Interviewer: Which surface of the target, bacterial ComE operon protein 1, does this nanobody cover?

Designer: A strand, a nearby helix and the loops beside them. Structures and binding effects here are all computed predictions, not measurements.

Interviewer: Here is the target: MKRLKSIITFSFVLMLISSAGFTTETSSKVNINKATIQELTQLPGIGESTAKNIVAYREKVGGFKTIDELKNVKGIGEKKFERIKDLITTEDKPKEKQNP

And the starting nanobody: QVQLQESGGGLVQAGGSLRLSCAASERTSSLYTMGWFRQGPGKEREFAAAIALLIEIRYYADSVKGRFTISRDNDKNTVYLQMNSLKPDDTAVYYCAAPSPKRRQFSPGPEDYEYWGQGTQVTVSS

In silico complex, binder last:
């Protein structure tokens, strides 16, 4: 059973995302259907006002079906969406990537 | 009031490694973002790395990507900066920083950070 740890070592589902002067790393994505305003404001370029608009939109439409719907939110245009699209999801993902 | 204290600086040869630590005071340990900035000789203070503590996303300046790793230890209210493959250009005073608890938006700009440590010197010899 010695190989299990090596396989789980993750090599790193960490996504290196380069944008405007900095690179991001994450082992998981922010679920925009569940995230609090506080969590949303930790995304690049998302302030409290935009975070409130995200929550208002998801309540209005009954949840985001795709991350692209985020572009319908006031304060989120193409440039801002491109910056965060790889950091967000509409559904929680399993921690392990491999499905038999 | 958040108090931050860095440690782990020193002299290291090019290609070497150092690990910096930043301890936050217990009274204000519920920080949402902590970051590292650095100021080289004759240069302005520049962003190096930050961690968004609620969403566990890590941000790195392009100049340190792949070489520096930021991490945290919640039990000790400590954030670390592991610096590998160090170059003479990494020579700087390294500062730990945190924004006001009321301001949670991540920013690479030093002007958005309210709390600063005293700094720790890192010197990389060729």
């Amino acid at each position: 059973m010695k190989r299990l740890k090596s396989i789980i070592t993750f090599s790193f589902v960490l996504m290196l995302i380069s944008s405007a002067g900095f690179t991001t790393e994450t082992s998981s994505k922010v679920n925009i259907n569940k995230a609090t305003i506080q969590e949303l404001t930790q995304l690049p370029g998302i302030g409290e006002s935009t975070a409130k608009n995200i929550v208002a939109y998801r309540e209005k439409v009954g949840g985001f079906k795709t991350i692209d719907e985020l572009k319908n939110v006031k304060g989120i245009g193409e440039k801002k969406f491109e910056r965060i699209k790889d950091l967000i999801t509409t559904e929680d993902k399993p921690k392990e990537k491999q499905n038999p | 009031q958040v108090q931050l204290q860095e440690s782990g600086g020193g002299l290291v040869q090019a290609g070497g490694s150092l690990r910096l630590s930043c301890a936050a005071s217990e009274r204000t340990s519920s920080l949402y973002t902590m970051g590292w900035f650095r100021q080289g000789p004759g240069k302005e203070r520049e962003f190096a790395a930050a961690i968004a503590l609620l969403i566990e996303i890590r941000y790195y300046a392009d100049s340190v990507k792949g070489r520096f790793t930021i991490s945290r230890d919640n039990d000790k209210n400590t954030v670390y900066l592991q610096m590998n493959s160090l170059k003479p250009d990494d020579t700087a005073v390294y500062y730990c920083a945190a924004p006001s608890p009321k301001r949670r938006q991540f920013s690479p700009g030093p002007e958005d950070y309210e709390y600063w440590g005293q700094g720790t010197q890192v010197t990389v010899s060729s």

Numbering is sequential along each chain, not an antibody scheme. The first change is Thr33Gly in the binder's CDR1, where threonine only grazes the target's Gln42. What happens?

Designer: Computed binding goes up, making this the current lead. Gly33 still only grazes Gln42, but the binder's Tyr32 gains hydrogen bonds to the target's Thr41, and its Arg104 a backbone bond to Glu48. Glycine may let the neighboring tyrosine settle better.

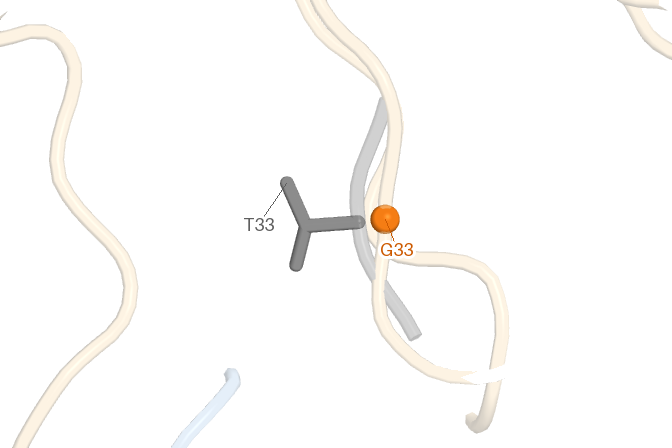
Thr33Gly, with no target residue close enough to draw; close-ups show old side chains in gray, new ones in orange and target residues in blue. Here and below, any dashes link polar atoms that lie close in one sampled model; the discussion ignores those that don't recur across predictions.

Interviewer: In CDR2, Leu54 rests against the target's Gln38 and Gln42, with a backbone hydrogen bond to the latter. What about Leu54Phe?

Designer: Computed binding drops sharply, and no reliable pose emerges. The rigid ring may not fit against the helix.

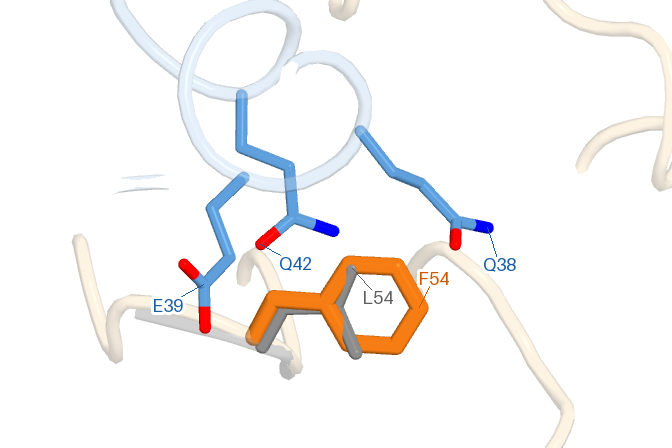
Leu54Phe laid onto the earlier pose, beside target Gln38, Glu39 and Gln42.

Interviewer: And Arg104Lys with Gly109Leu, in CDR3? Arg104 lies against the target's Glu48, bonding backbone to backbone; Gly109 has no lasting contact.

Designer: Computed binding goes down. Lys104 loses Glu48, Leu109 finds no steady partner, and the binder's Tyr32 loses its bonds to Thr41. Either change could have unsettled the loop.

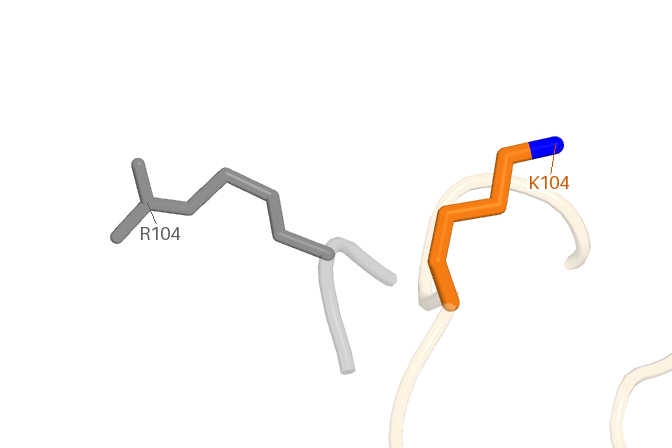
Arg104Lys, with no target residue close enough to draw.

Interviewer: Next come Ala52Ser in CDR2 and Phe106Leu in CDR3. Both old residues touch the target's Gln42, and Phe106 also has a backbone bond to Thr41.

Designer: There is a steep fall in computed binding, with no dependable pose. Disturbing the packing around Gln42 could explain it, though this pair cannot separate the causes.

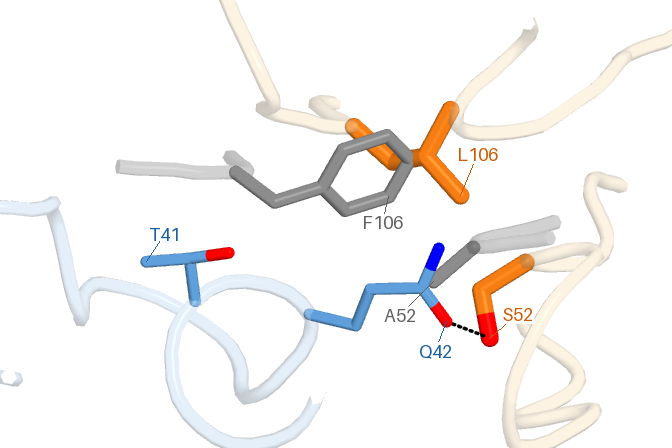
Phe106Leu and Ala52Ser near target Thr41 and Gln42.

Interviewer: What of Ile55Thr with Glu56Asp in CDR2? Ile55 contacts the target's Val30, Glu39, Gln42 and Leu43, with a backbone bond to Gln42. Glu56 merely skims Glu25 through Ser27.

Designer: Computed binding rises greatly, and this becomes the current lead. Thr55 keeps all but the Leu43 contact and adds a hydrogen bond to Gln42, while Asp56 bonds to the target's Ser27. Short polar side chains seem to suit this partly polar patch, though neither earns the credit alone.

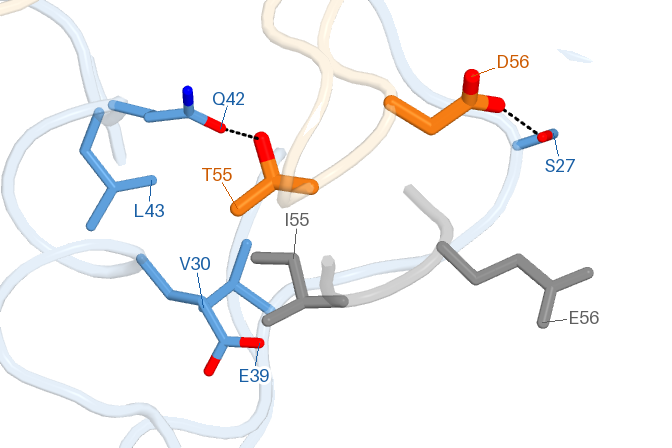
Ile55Thr and Glu56Asp among target Ser27, Val30, Glu39, Gln42 and Leu43.

Interviewer: Then Leu53Asn with Asp56Asn? In CDR2, Leu53 hardly reaches the target's Gln42, and Asp56 holds Ser27.

Designer: Down goes computed binding. Asn53 stays peripheral, and Asn56 loses the Ser27 bond. A charged carboxylate may accept that bond better than an amide.

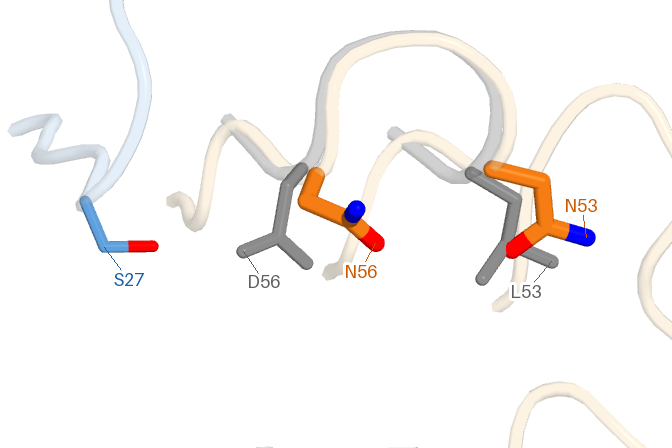
Asp56Asn and Leu53Asn, with target Ser27.

Interviewer: Suppose Leu54Phe is paired with Ile57Ala. Leu54 meets the target's Gln38 and Gln42; Ile57, also in CDR2, nestles against Thr24, Leu43 and Leu87.

Designer: Computed binding plunges, leaving no trustworthy pose. Phe54 already did that alone, so the cost of trimming Ile57 is unknown.

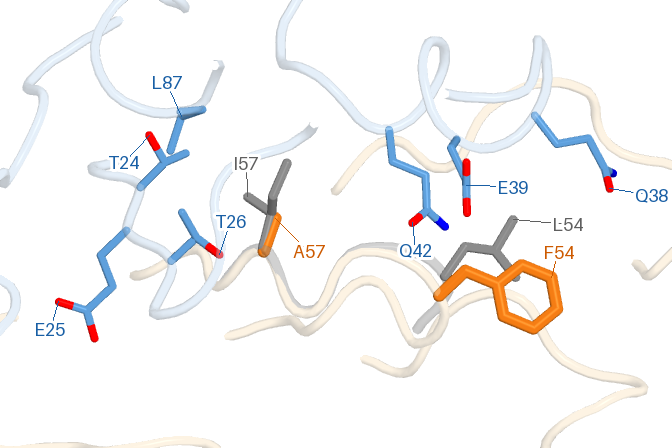
Ile57Ala and Leu54Phe laid onto the earlier pose, near target Thr24, Gln38, Gln42 and Leu87.

Interviewer: And Ala52Ser by itself, where alanine touches the target's Gln42?

Designer: Again computed binding falls heavily, without a credible pose. One added hydroxyl is enough, perhaps because this spot offers it neither room nor a partner.

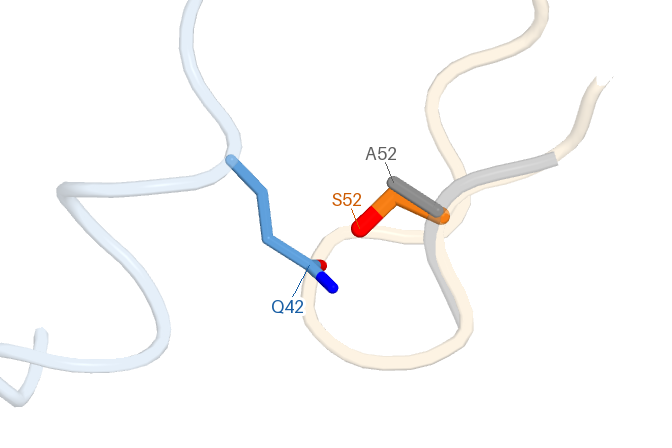
Ala52Ser laid onto the earlier pose, beside target Gln42.

Interviewer: How about Thr55His with Pro101Tyr? Thr55 bonds to the target's Gln42 and touches Val30 and Glu39; Pro101, in CDR3, makes no consistent contact.

Designer: This variant lowers computed binding. His55 bonds to the target's Thr26, Ser28 and Glu39 but abandons Gln42, and Tyr101 stays unengaged. The new bonds apparently don't replace the hold on Gln42.

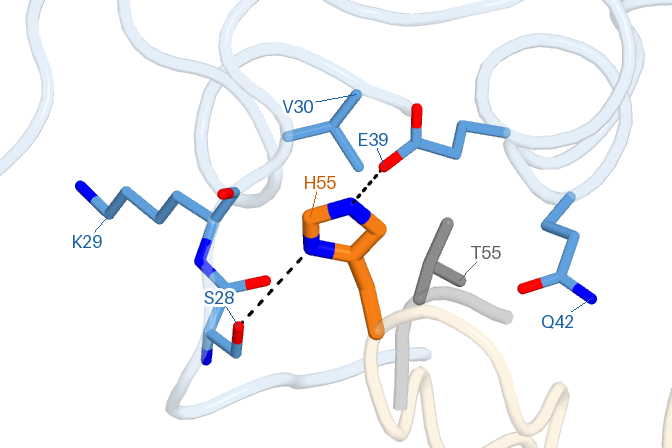
Thr55His among target Ser28, Val30, Glu39 and Gln42.

Interviewer: Take Ala52Phe with Tyr59Ser. Ala52 touches the target's Gln42. Tyr59, in CDR2, covers Phe22, Thr24 and Pro44 and bonds to Gln42's backbone.

Designer: The loss in computed binding is large. Phe52 still touches Gln42, but Ser59 offers only a bond to Thr24. Serine probably cannot bridge strand and helix as tyrosine does, and Phe52 may add crowding.

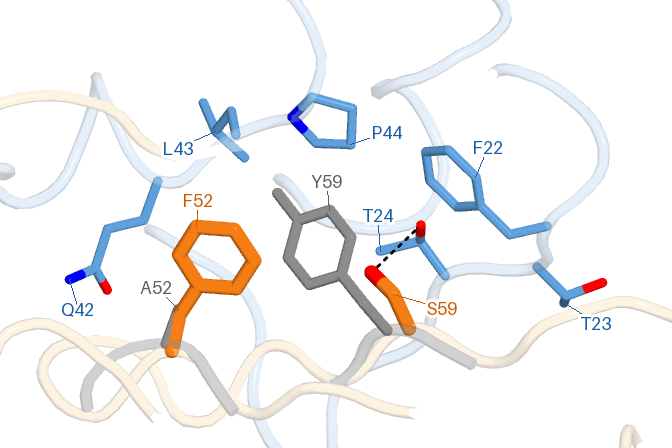
Tyr59Ser and Ala52Phe near target Phe22, Thr24, Gln42 and Pro44.

Interviewer: What about Arg104Lys with Gly109Ala? Arg104 leans on the target's Glu48, and Gly109 still lacks a steady contact.

Designer: Computed binding improves, so the current lead takes both. Lys104 lies against Glu48 and forms a backbone bond with it; Ala109 has no stable contact. Since lysine fared worse alongside Leu109, the smaller alanine may better preserve the loop's shape.

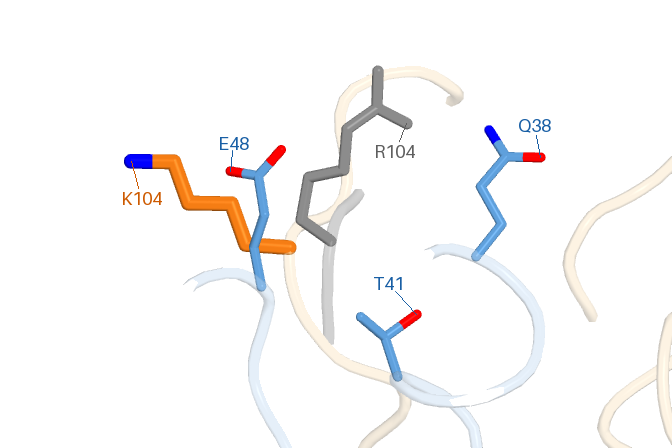
Arg104Lys near target Gln38, Thr41 and Glu48.

Interviewer: Next, Tyr32Gly with Tyr59Lys. Tyr32 bonds to the target's Thr41 and Gln42 and rests on the latter; Tyr59 spans Phe22, Thr24, Pro44 and Gln42.

Designer: Computed binding goes far down. Gly32 retains just its backbone bond to Gln42, and Lys59 just the Phe22 contact. Both tyrosines supply a broad ring and a hydroxyl, so both losses plausibly matter.

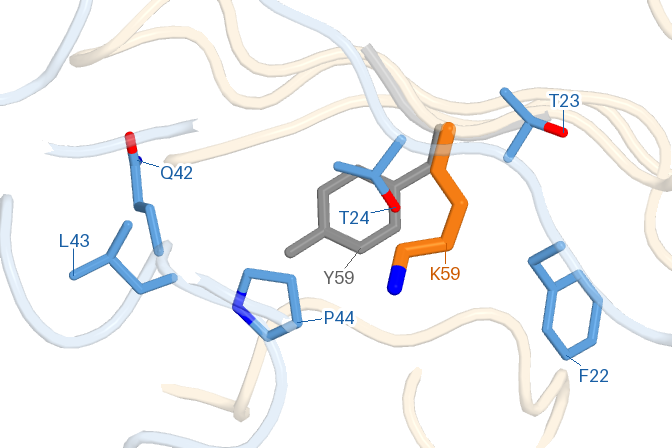
Tyr59Lys near target Phe22, Thr24, Gln42 and Pro44.

Interviewer: And Ile57Leu with Arg58Lys in CDR2? Ile57 contacts the target's Thr24, Leu43 and Leu87, while Arg58 pairs backbones with Glu25.

Designer: Computed binding declines. Lys58 keeps the pairing and Leu57 touches more of the target, but the binder's Asp56 loses Ser27. Leucine's different branching may nudge the loop.

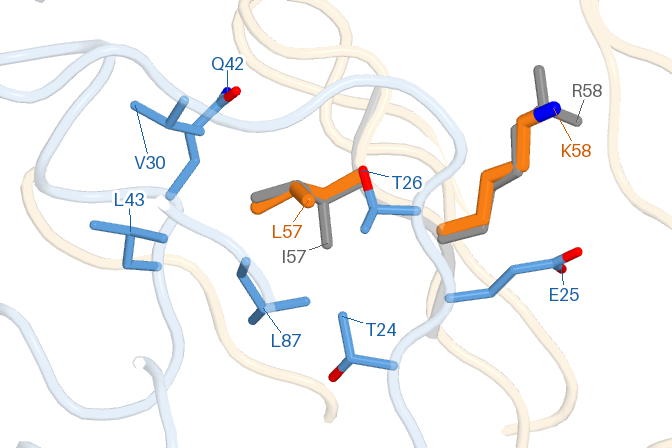
Ile57Leu and Arg58Lys near target Thr24, Glu25, Leu43 and Leu87.

Interviewer: Consider Tyr32Leu with Leu53Met. Tyr32 holds the target's Thr41 and Gln42, and Leu53 just brushes Gln42.

Designer: The result is lower computed binding. Leu32 reaches the target's Gln38 and keeps its backbone bond to Gln42, but loses Thr41; Met53 remains marginal. The missing hydroxyl is a likely cause.

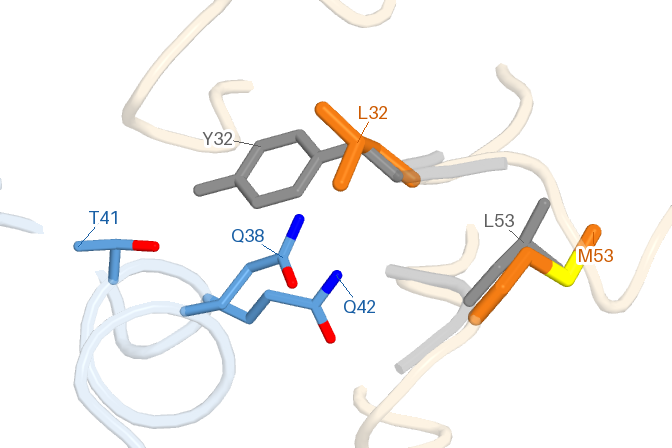
Tyr32Leu and Leu53Met beside target Gln38, Thr41 and Gln42.

Interviewer: What about Tyr32Thr with Pro108Ser? Besides Tyr32's hold on the helix, this involves CDR3's Pro108, which sits on the target's Phe22.

Designer: Computed binding sinks a long way. Thr32 keeps only the backbone bond to Gln42, and Ser108 leaves Phe22. Threonine's hydroxyl presumably cannot reach Thr41, and serine lacks proline's nonpolar ring.

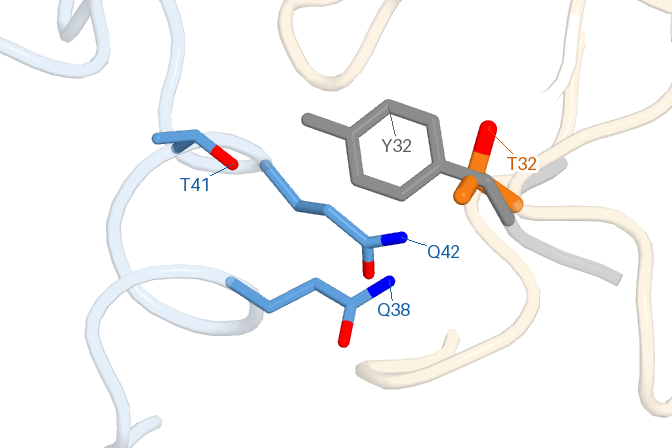
Tyr32Thr beside target Gln38, Thr41 and Gln42.

Interviewer: Now Ala52Tyr with Lys104Ala, where Ala52 meets the target's Gln42 and Lys104 engages Glu48?

Designer: It takes computed binding sharply down. Tyr52 still touches Gln42, but Ala104 loses Glu48, and the binder's Phe106 loses its bond to Thr41. Bulk at 52 or the loss of a long, positive side chain at 104 could be responsible.

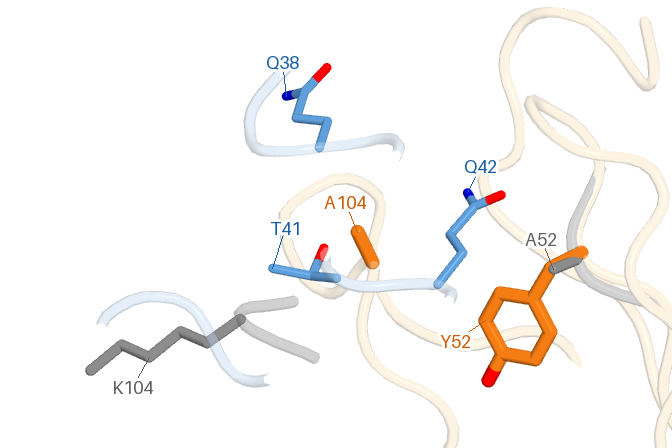
Lys104Ala and Ala52Tyr near target Gln38, Thr41 and Gln42.

Interviewer: How does Ile57Leu fare with Gln105His? Ile57 touches the target's Thr24, Leu43 and Leu87; Gln105, in CDR3, lies along Ile46 and Gly47.

Designer: Computed binding decreases. Leu57 again broadens its contacts, while His105 only skims that loop. Flexible glutamine may follow it better, though leucine could share the blame.

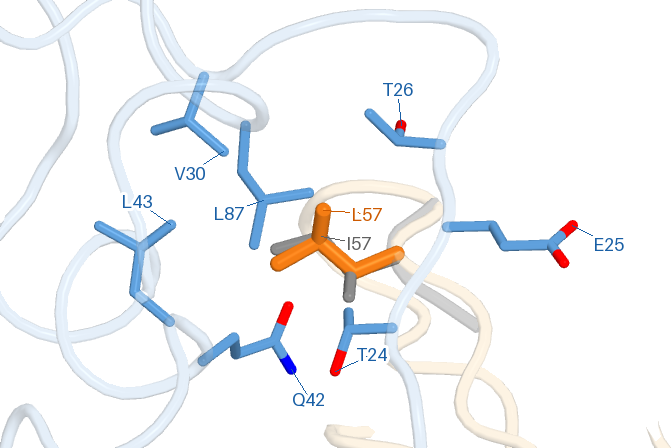
Ile57Leu among target Thr24, Thr26, Gln42, Leu43 and Leu87.

Interviewer: And Asp56Arg with Pro108Glu? Asp56 bonds to the target's Ser27, and Pro108 rests on Phe22.

Designer: Computed binding drops markedly. Both contacts disappear and the pose shifts, with the binder's Arg58 trading its backbone bond to Glu25 for a salt bridge. Arginine seems ill suited to aspartate's short link, and glutamate to an aromatic surface.

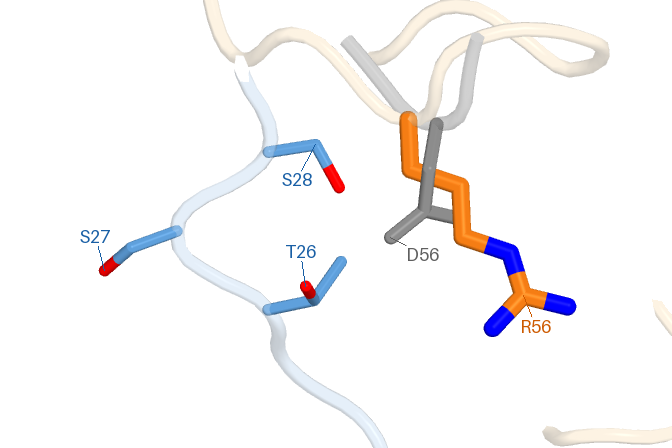
Asp56Arg beside target Thr26, Ser27 and Ser28.

Interviewer: Which design comes out best overall?

Designer: The one carrying Thr33Gly, Ile55Thr, Glu56Asp, Arg104Lys and Gly109Ala. Its computed binding is far above the start's, and its interface is confidently predicted.

Its sequence is: QVQLQESGGGLVQAGGSLRLSCAASERTSSLYGMGWFRQGPGKEREFAAAIALLTDIRYYADSVKGRFTISRDNDKNTVYLQMNSLKPDDTAVYYCAAPSPKRKQFSPAPEDYEYWGQGTQVTVSS

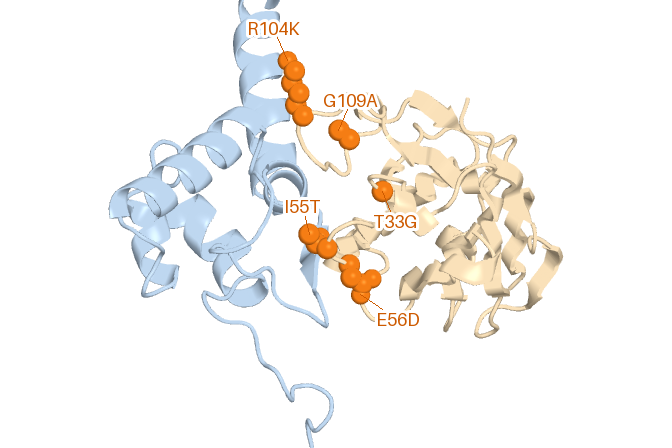
The final complex, target pale blue and binder pale orange, with side chains that differ from the start as orange spheres.

Interviewer: So what does this target want from a binder?

Designer: The predictions favor a close fit around its Gln42, using the binder's small Ala52, aliphatic Leu54, short polar Thr55 and aromatic Phe106. Tyr32 bonds to the target's Thr41, helped by glycine at 33, and Tyr59 bridges helix and strand. Along that strand and the adjoining loop, they favor backbone pairing through binder residues 58, 60 and 62, nonpolar Ile57 and Pro108, and Asp56 reaching the target's Ser27. CDR3 does best with Lys104 at the target's Glu48, Gln105 along the neighboring loop and a small residue at 109.

The clearest things to avoid are serine at 52 and phenylalanine at 54, each costly alone. Bulk at 52 and replacing either tyrosine or Pro108 also look unfavorable, though that evidence comes from paired changes.